# Shaping a nanobody against a HigA antitoxin

The target is a HigA-family addiction module antidote protein from Azospirillum thermophilum, or possibly one domain of it. Proteins of this family typically neutralize a partner toxin.

Target sequence: MIGPNPPVHPGEILREEFLVPLNLTAYAVARDCHVPRTRIERLSRCEGPVTADTALRLGRYFGTGPEFWMNLQSLYDLAMAAQAATDIGAIAPRAA

Starting nanobody: QVQLQESGGGLVQAGGSLRLSCAASGSISSNAKMGWYRQAPGKLRELVAAIYIQGLIFYADSVKGRFTISRDNAKNTVYLQMNSLKAEDTAVYYCNARDKKGGDNYQYWGQGTQVTVSS

The two are predicted to dock like this:
Amino acid sequence: MIGPNPPVHPGEILREEFLVPLNLTAYAVARDCHVPRTRIERLSRCEGPVTADTALRLGRYFGTGPEFWMNLQSLYDLAMAAQAATDIGAIAPRAA
Amino acid sequence: QVQLQESGGGLVQAGGSLRLSCAASGSISSNAKMGWYRQAPGKLRELVAAIYIQGLIFYADSVKGRFTISRDNAKNTVYLQMNSLKAEDTAVYYCNARDKKGGDNYQYWGQGTQVTVSS
């Protein structure tokens, strides 16, 4: 089983674990991360992936490090791919 | 209805250790995120550590190497082992859980437990 079901987008984590609990707006985060407001707004609405540039900035800003955000994106991508794929179970493990 | 109950706070000398526990009661999924925030008097709340089942563990830079978060899924309990405590760790520590049900996010908060680190 890979990731939550339904899958958790990194933008949901940004909104629900950082913006809401810390009483921050996407606008304030964008301003302080030196990026256009729409970048953080779209991410918080789960519109598009966390890029490496965004991960570096959010990692610095929130003290998480950039890998936190990239790992969230990777888990999301794996969960989405696992839900879409119908033939993964047909692959015999080589060592088996 | 989900309730979170923290325990393990208290007074400790600098360099010492405490272990916080947070037990979740009620209907919470095994996939729910659990974590710890803290707030010192006159300061803004900050995320300290979070853990996901089968997932990523987060630590704030200020606690890396000193704090360890862990989870006992059978007990629906999350722990925060706090070692090498410093005066700046003094705060109320809040357990938090976020559970996604039917597309909606549900946030749950404990009442908080005081941690005081004396010199």

The site is mostly helical. The target's acidic E12, E16 and E17 lie among the hydrophobic I13, F18, V20, P21 and L22, while F68, L72 and L75 add more nonpolar surface. Loops supply P4, V8 and G63 to G65. The nanobody starts with CDR1 and CDR3 facing the glutamates, CDR2 on the nonpolar surface, and its framework against F18, P21, L22 and G63.

All structures and binding effects described here are predicted by computer, not measured. Each round makes one mutation in the parent, the best design so far. Numbering is sequential along each chain and follows no antibody scheme.

## CDR2 and CDR3 along the acidic helix

Round 1 makes Y52->T in CDR2, which is predicted to stabilize the complex. Tyrosine packs against the target's I13, whereas threonine only grazes I13 and E17, so the local contacts do not explain the gain. Elsewhere, the binder's Q54 reaches the target's P4, and its K33 switches salt bridges from E17 to E12. Binder R98 gives up its bridge to E12 and gains a hydrogen bond to the E16 backbone. This design becomes the parent.

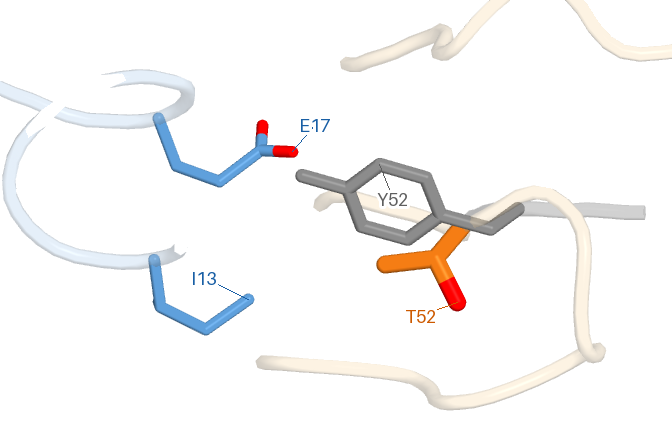
Y52->T near target I13 and E17, with the old binder laid onto the new pose, the old side chain in gray, the new one in orange and target residues in blue. Here and below, any dashes link polar atoms that lie close in one sampled model; the text goes by what most predictions agree on, which may be fewer bonds.

In round 2, R98->K in CDR3 is predicted to destabilize the complex severely. The arginine forms a salt bridge with the target's E17, hydrogen bonds to the E16 backbone and rests against E16 and P21. Lysine yields no reliable binding arrangement, so its contacts cannot be compared. Positive charge alone seems insufficient, perhaps because arginine's broad guanidinium group can engage several partners at once. R98 stays.

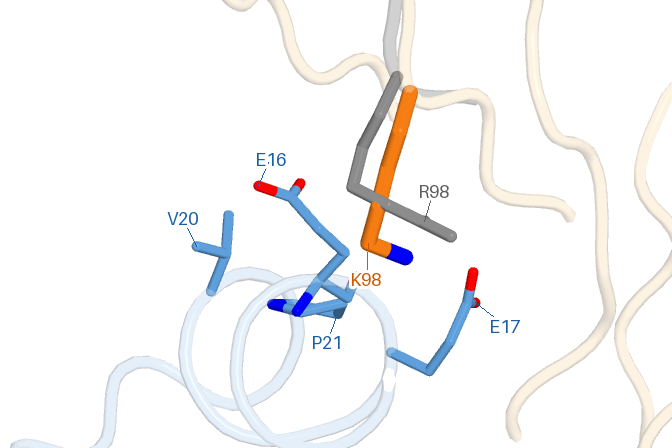
R98->K beside target E16, E17, V20 and P21, with the variant laid onto the parent's pose.

Round 3 brings Q107->H, also in CDR3, and is predicted to stabilize the complex. Glutamine merely brushes the target's V20 and P21. Histidine hydrogen bonds to E16 and packs against E16 and V20, a plausible fit for a polar ring where acidic and nonpolar surfaces meet. The whole nanobody also shifts, bringing its T52 onto the target's F68 and its L56 onto L75, while R98 replaces K33 in the salt bridge to E12. The gain may therefore be partly indirect. H107 is carried forward.

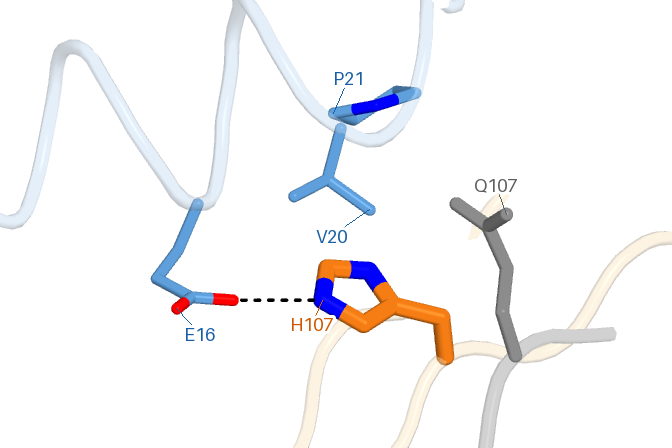
Q107->H next to target E16, V20 and P21.

T52->F, in round 4, is predicted to stabilize the complex greatly. Threonine now touches the target's E17 and F68, and phenylalanine keeps both while adding I13. Binder K33 regains its salt bridge to E17, and the framework's D61 gains a hydrogen bond to the target's G65 backbone. The ring probably fills this largely nonpolar spot better than threonine can. It differs from the original tyrosine only by lacking a hydroxyl, though the two were tested in different parents. F52 joins H107 in the new parent.

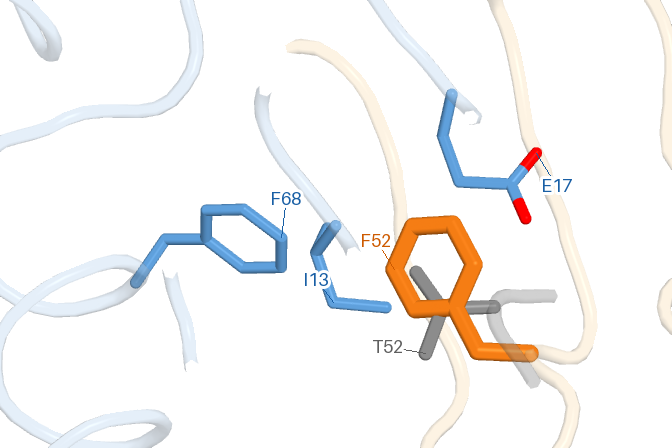
T52->F among target I13, E17 and F68.

## CDR3 near the target's E16 and P21

Round 5 tries N105->P, and a large destabilization of the complex is predicted. Asparagine packs against the target's E16 and hydrogen bonds to it, while proline makes no lasting contact. The nearby H107 also loses its packing on E16 and V20. Proline restricts the backbone and has no amide hydrogen, so it may distort the loop as well as remove a contact. The parent is unchanged.

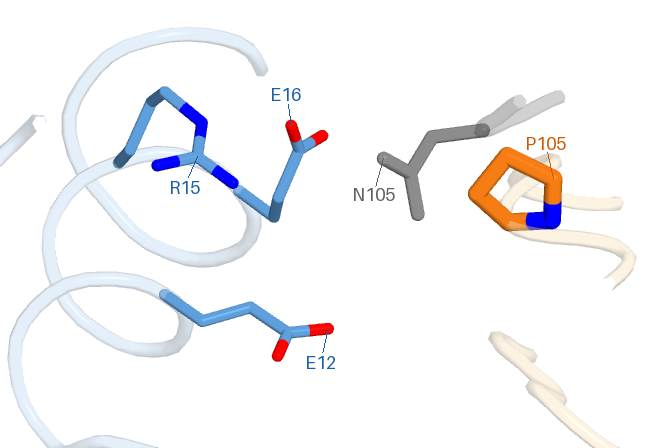
N105->P near target E12, R15 and E16.

With N96->F in round 6, the complex is predicted to be much less stable. The asparagine, at the base of CDR3, hardly touches the target's E17. Phenylalanine gains packing on P21, but binder H107 stops packing on E16, and D61 loses contacts with the target's G63 and G65. A bulky ring here may disturb how the nanobody sits, so N96 remains.

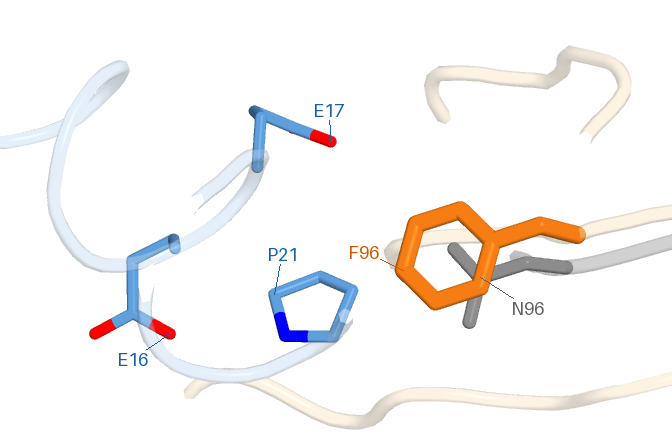
N96->F beside target E16, E17 and P21.

## The nonpolar patch and the CDR3 rim

Round 7 makes F58->L in CDR2, which is predicted to destabilize the complex. Phenylalanine covers the target's T64 and F68, but leucine reaches only F68. The binder's F52 also slips off F68, and its L56 off L75. Leucine is hydrophobic too, but its shape apparently supports this cluster less well. F58 is retained.

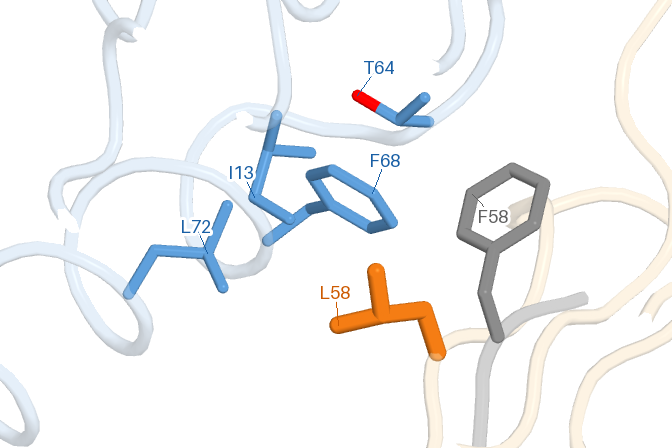
F58->L with target I13, T64, F68 and L72.

In round 8, N105->S leaves the predicted stability essentially unchanged. Serine only skims the target's E16 and gives up asparagine's hydrogen bond. That bond therefore seems dispensable, and the proline result of round 5 more likely reflects the loop's backbone. With nothing gained, the parent keeps N105.

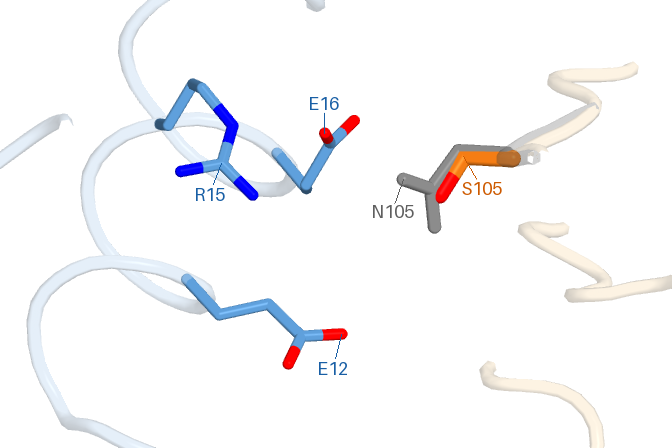
N105->S near target E12, R15 and E16.

F52->H, in round 9, is predicted to destabilize the complex sharply. Of phenylalanine's target partners, histidine keeps E17 and loses both I13 and F68. Binder D61 also loses its bond to the G65 backbone. A ring alone is apparently not enough, as this smaller, polar one abandons the hydrophobic contacts. F52 stays.

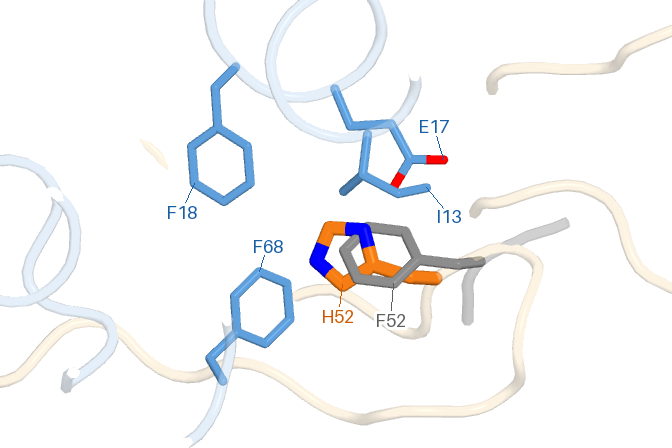
F52->H among target I13, E17, F18 and F68.

Round 10 enlarges a side chain with F58->W, and the complex is predicted to be destabilized. Tryptophan touches the target's T64 and F68 just as phenylalanine does, yet binder L56 leaves L75 and D61 loses its bond to G65. Together with the leucine result, this suggests a space best matched by phenylalanine, which the parent retains.

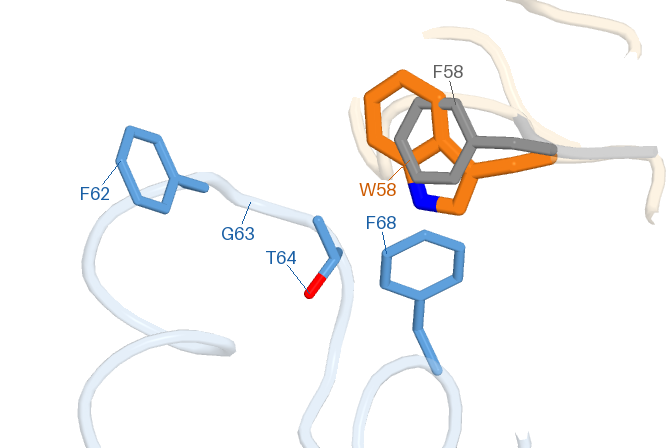
F58->W beside target F62, G63, T64 and F68.

For Q54->F in round 11, the prediction is no appreciable change in stability. Glutamine, in CDR2, lies against the target's P4 and V8, and phenylalanine extends this to I13 and L72. Meanwhile the binder's L56 loses both L72 and L75. The new packing may simply replace what a neighbor was providing, and the mutation is not adopted.

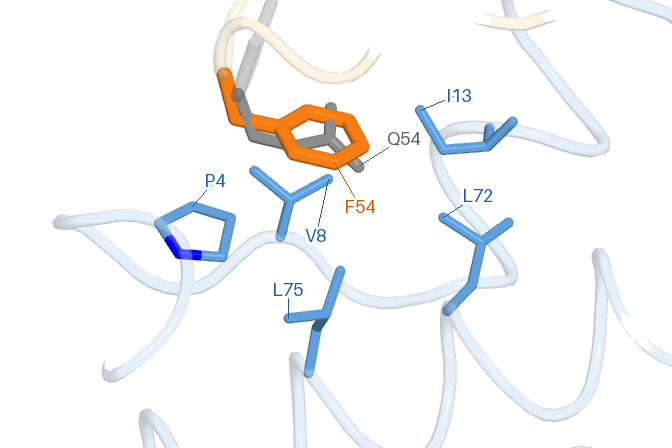
Q54->F with target P4, V8, I13, L72 and L75.

## Around the target's E17 and N-terminal loop

Round 12 removes a CDR1 side chain with K33->G, which is predicted to destabilize the complex. Lysine packs on the target's E17 and pairs with its charge, whereas glycine has no persistent contact. Binder R98 also stops packing on E17, and L56 on L75. The lost salt bridge is a likely cause, though glycine's flexibility could contribute. K33 is kept.

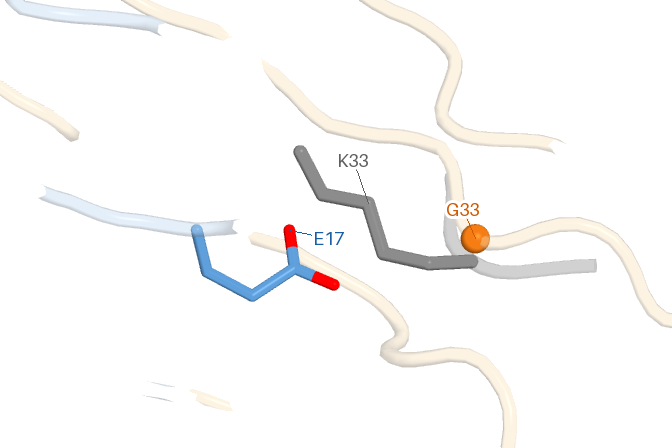
K33->G opposite target E17.

In round 13, F52->I is predicted to make the complex less stable. Isoleucine preserves packing on the target's I13 and F68 but misses E17, and binder K33 loses its hold on E17 too. The penalty is milder than with histidine. This suggests that nonpolar contact matters most here, while phenylalanine's flat ring additionally helps organize the area around E17. The parent keeps F52.

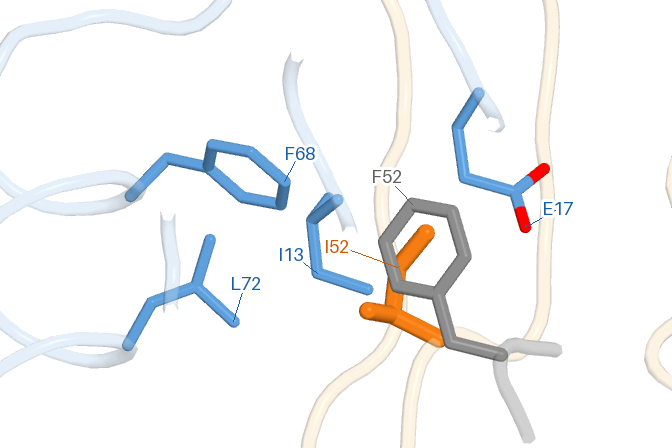
F52->I among target I13, E17, F68 and L72.

N96->Y, in round 14, is predicted to destabilize the complex heavily. Where asparagine barely meets the target's E17, tyrosine packs on P21 and hydrogen bonds to the E16 backbone. However, binder D61 again loses its bond to G65, and R98 its packing on E12. Both aromatics tried here add contacts and fare much worse, which points to bulk as the problem. N96 stays.

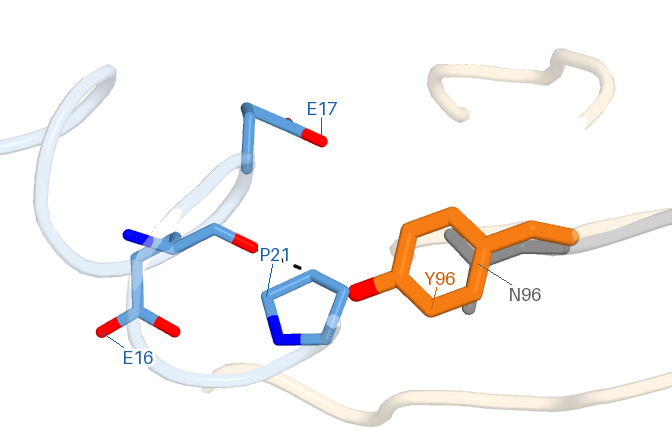
N96->Y beside target E16, E17 and P21.

Round 15 tests R98->L, and a major destabilization of the complex is predicted. In this parent, arginine packs against the target's E12, E16 and E17 and forms salt bridges with E12 and E17. Leucine retains only the packing on E16. Given the earlier lysine result, the position seems to need both arginine's charge and its geometry, and R98 remains.

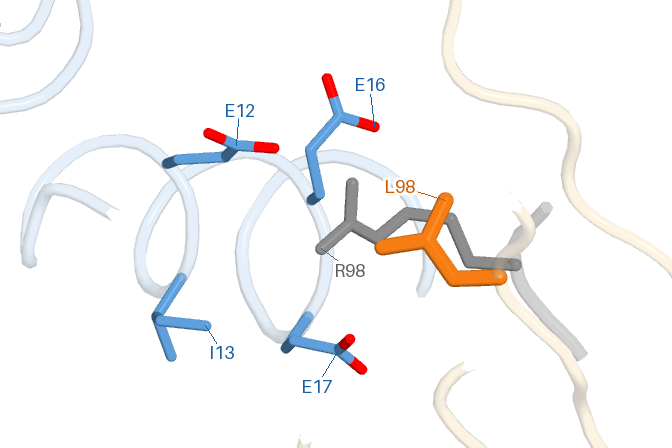
R98->L facing target E12, I13, E16 and E17.

In round 16, I53->E in CDR2 is predicted to destabilize the complex. Isoleucine rests on the target's V8, and glutamate touches both V8 and P4. The binder gains hydrogen bonds from Y37 to E17 and from N105 to E12, but R98 loses its salt bridge to E12. A negative charge probably suits neither these nonpolar partners nor the acidic helix nearby. The mutation is dropped.

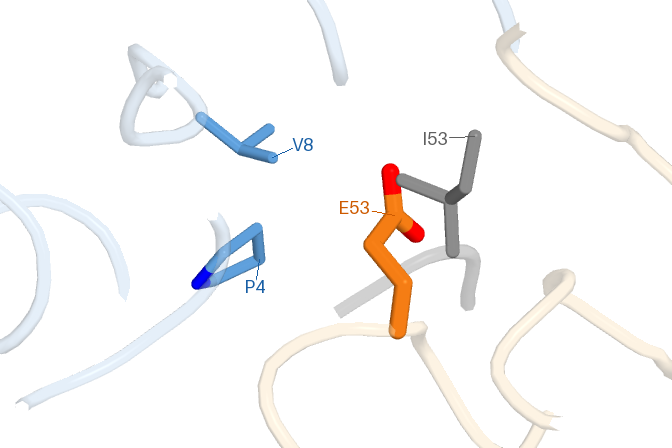
I53->E against target P4 and V8.

## What the target favors

The best design overall comes from round 4 and carries Y52->F, reached by way of threonine, and Q107->H. It is predicted to form a far more stable complex than the starting nanobody, with a confidently modelled interface.

Final nanobody: QVQLQESGGGLVQAGGSLRLSCAASGSISSNAKMGWYRQAPGKLRELVAAIFIQGLIFYADSVKGRFTISRDNAKNTVYLQMNSLKAEDTAVYYCNARDKKGGDNYHYWGQGTQVTVSS

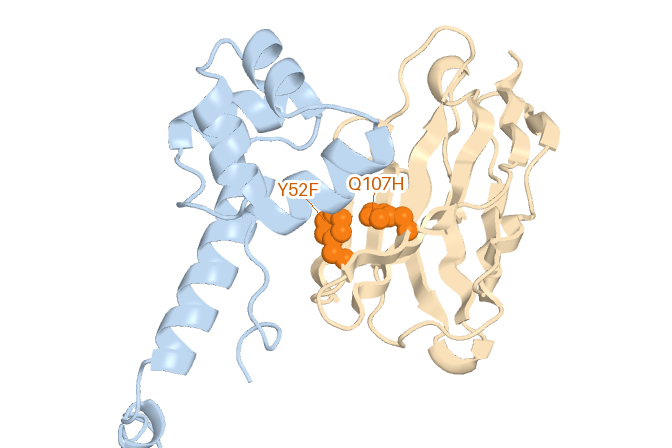
The final complex, with the target in pale blue, the binder in pale orange and side chains that differ from the start as orange spheres.

Against the target's glutamates, the predictions favor arginine at binder position 98, bridging E12 and E17, and lysine at 33, pairing with E17. Histidine at 107 suits the boundary between E16 and V20. On the nonpolar surface, they favor phenylalanine at both 52 and 58, together covering the target's I13, T64 and F68. The binder's K100, L56 and framework residues Y37, R45, L47, D61 and W109 also make contacts, but their importance is untested.

Binder position 54 tolerates glutamine or phenylalanine, and 105 asparagine or serine. The predictions argue against aromatic bulk at 96, proline at 105, glutamate at 53, histidine at 52, and replacing R98 even with lysine. Above all, they favor side chains that fit without displacing their neighbors' contacts.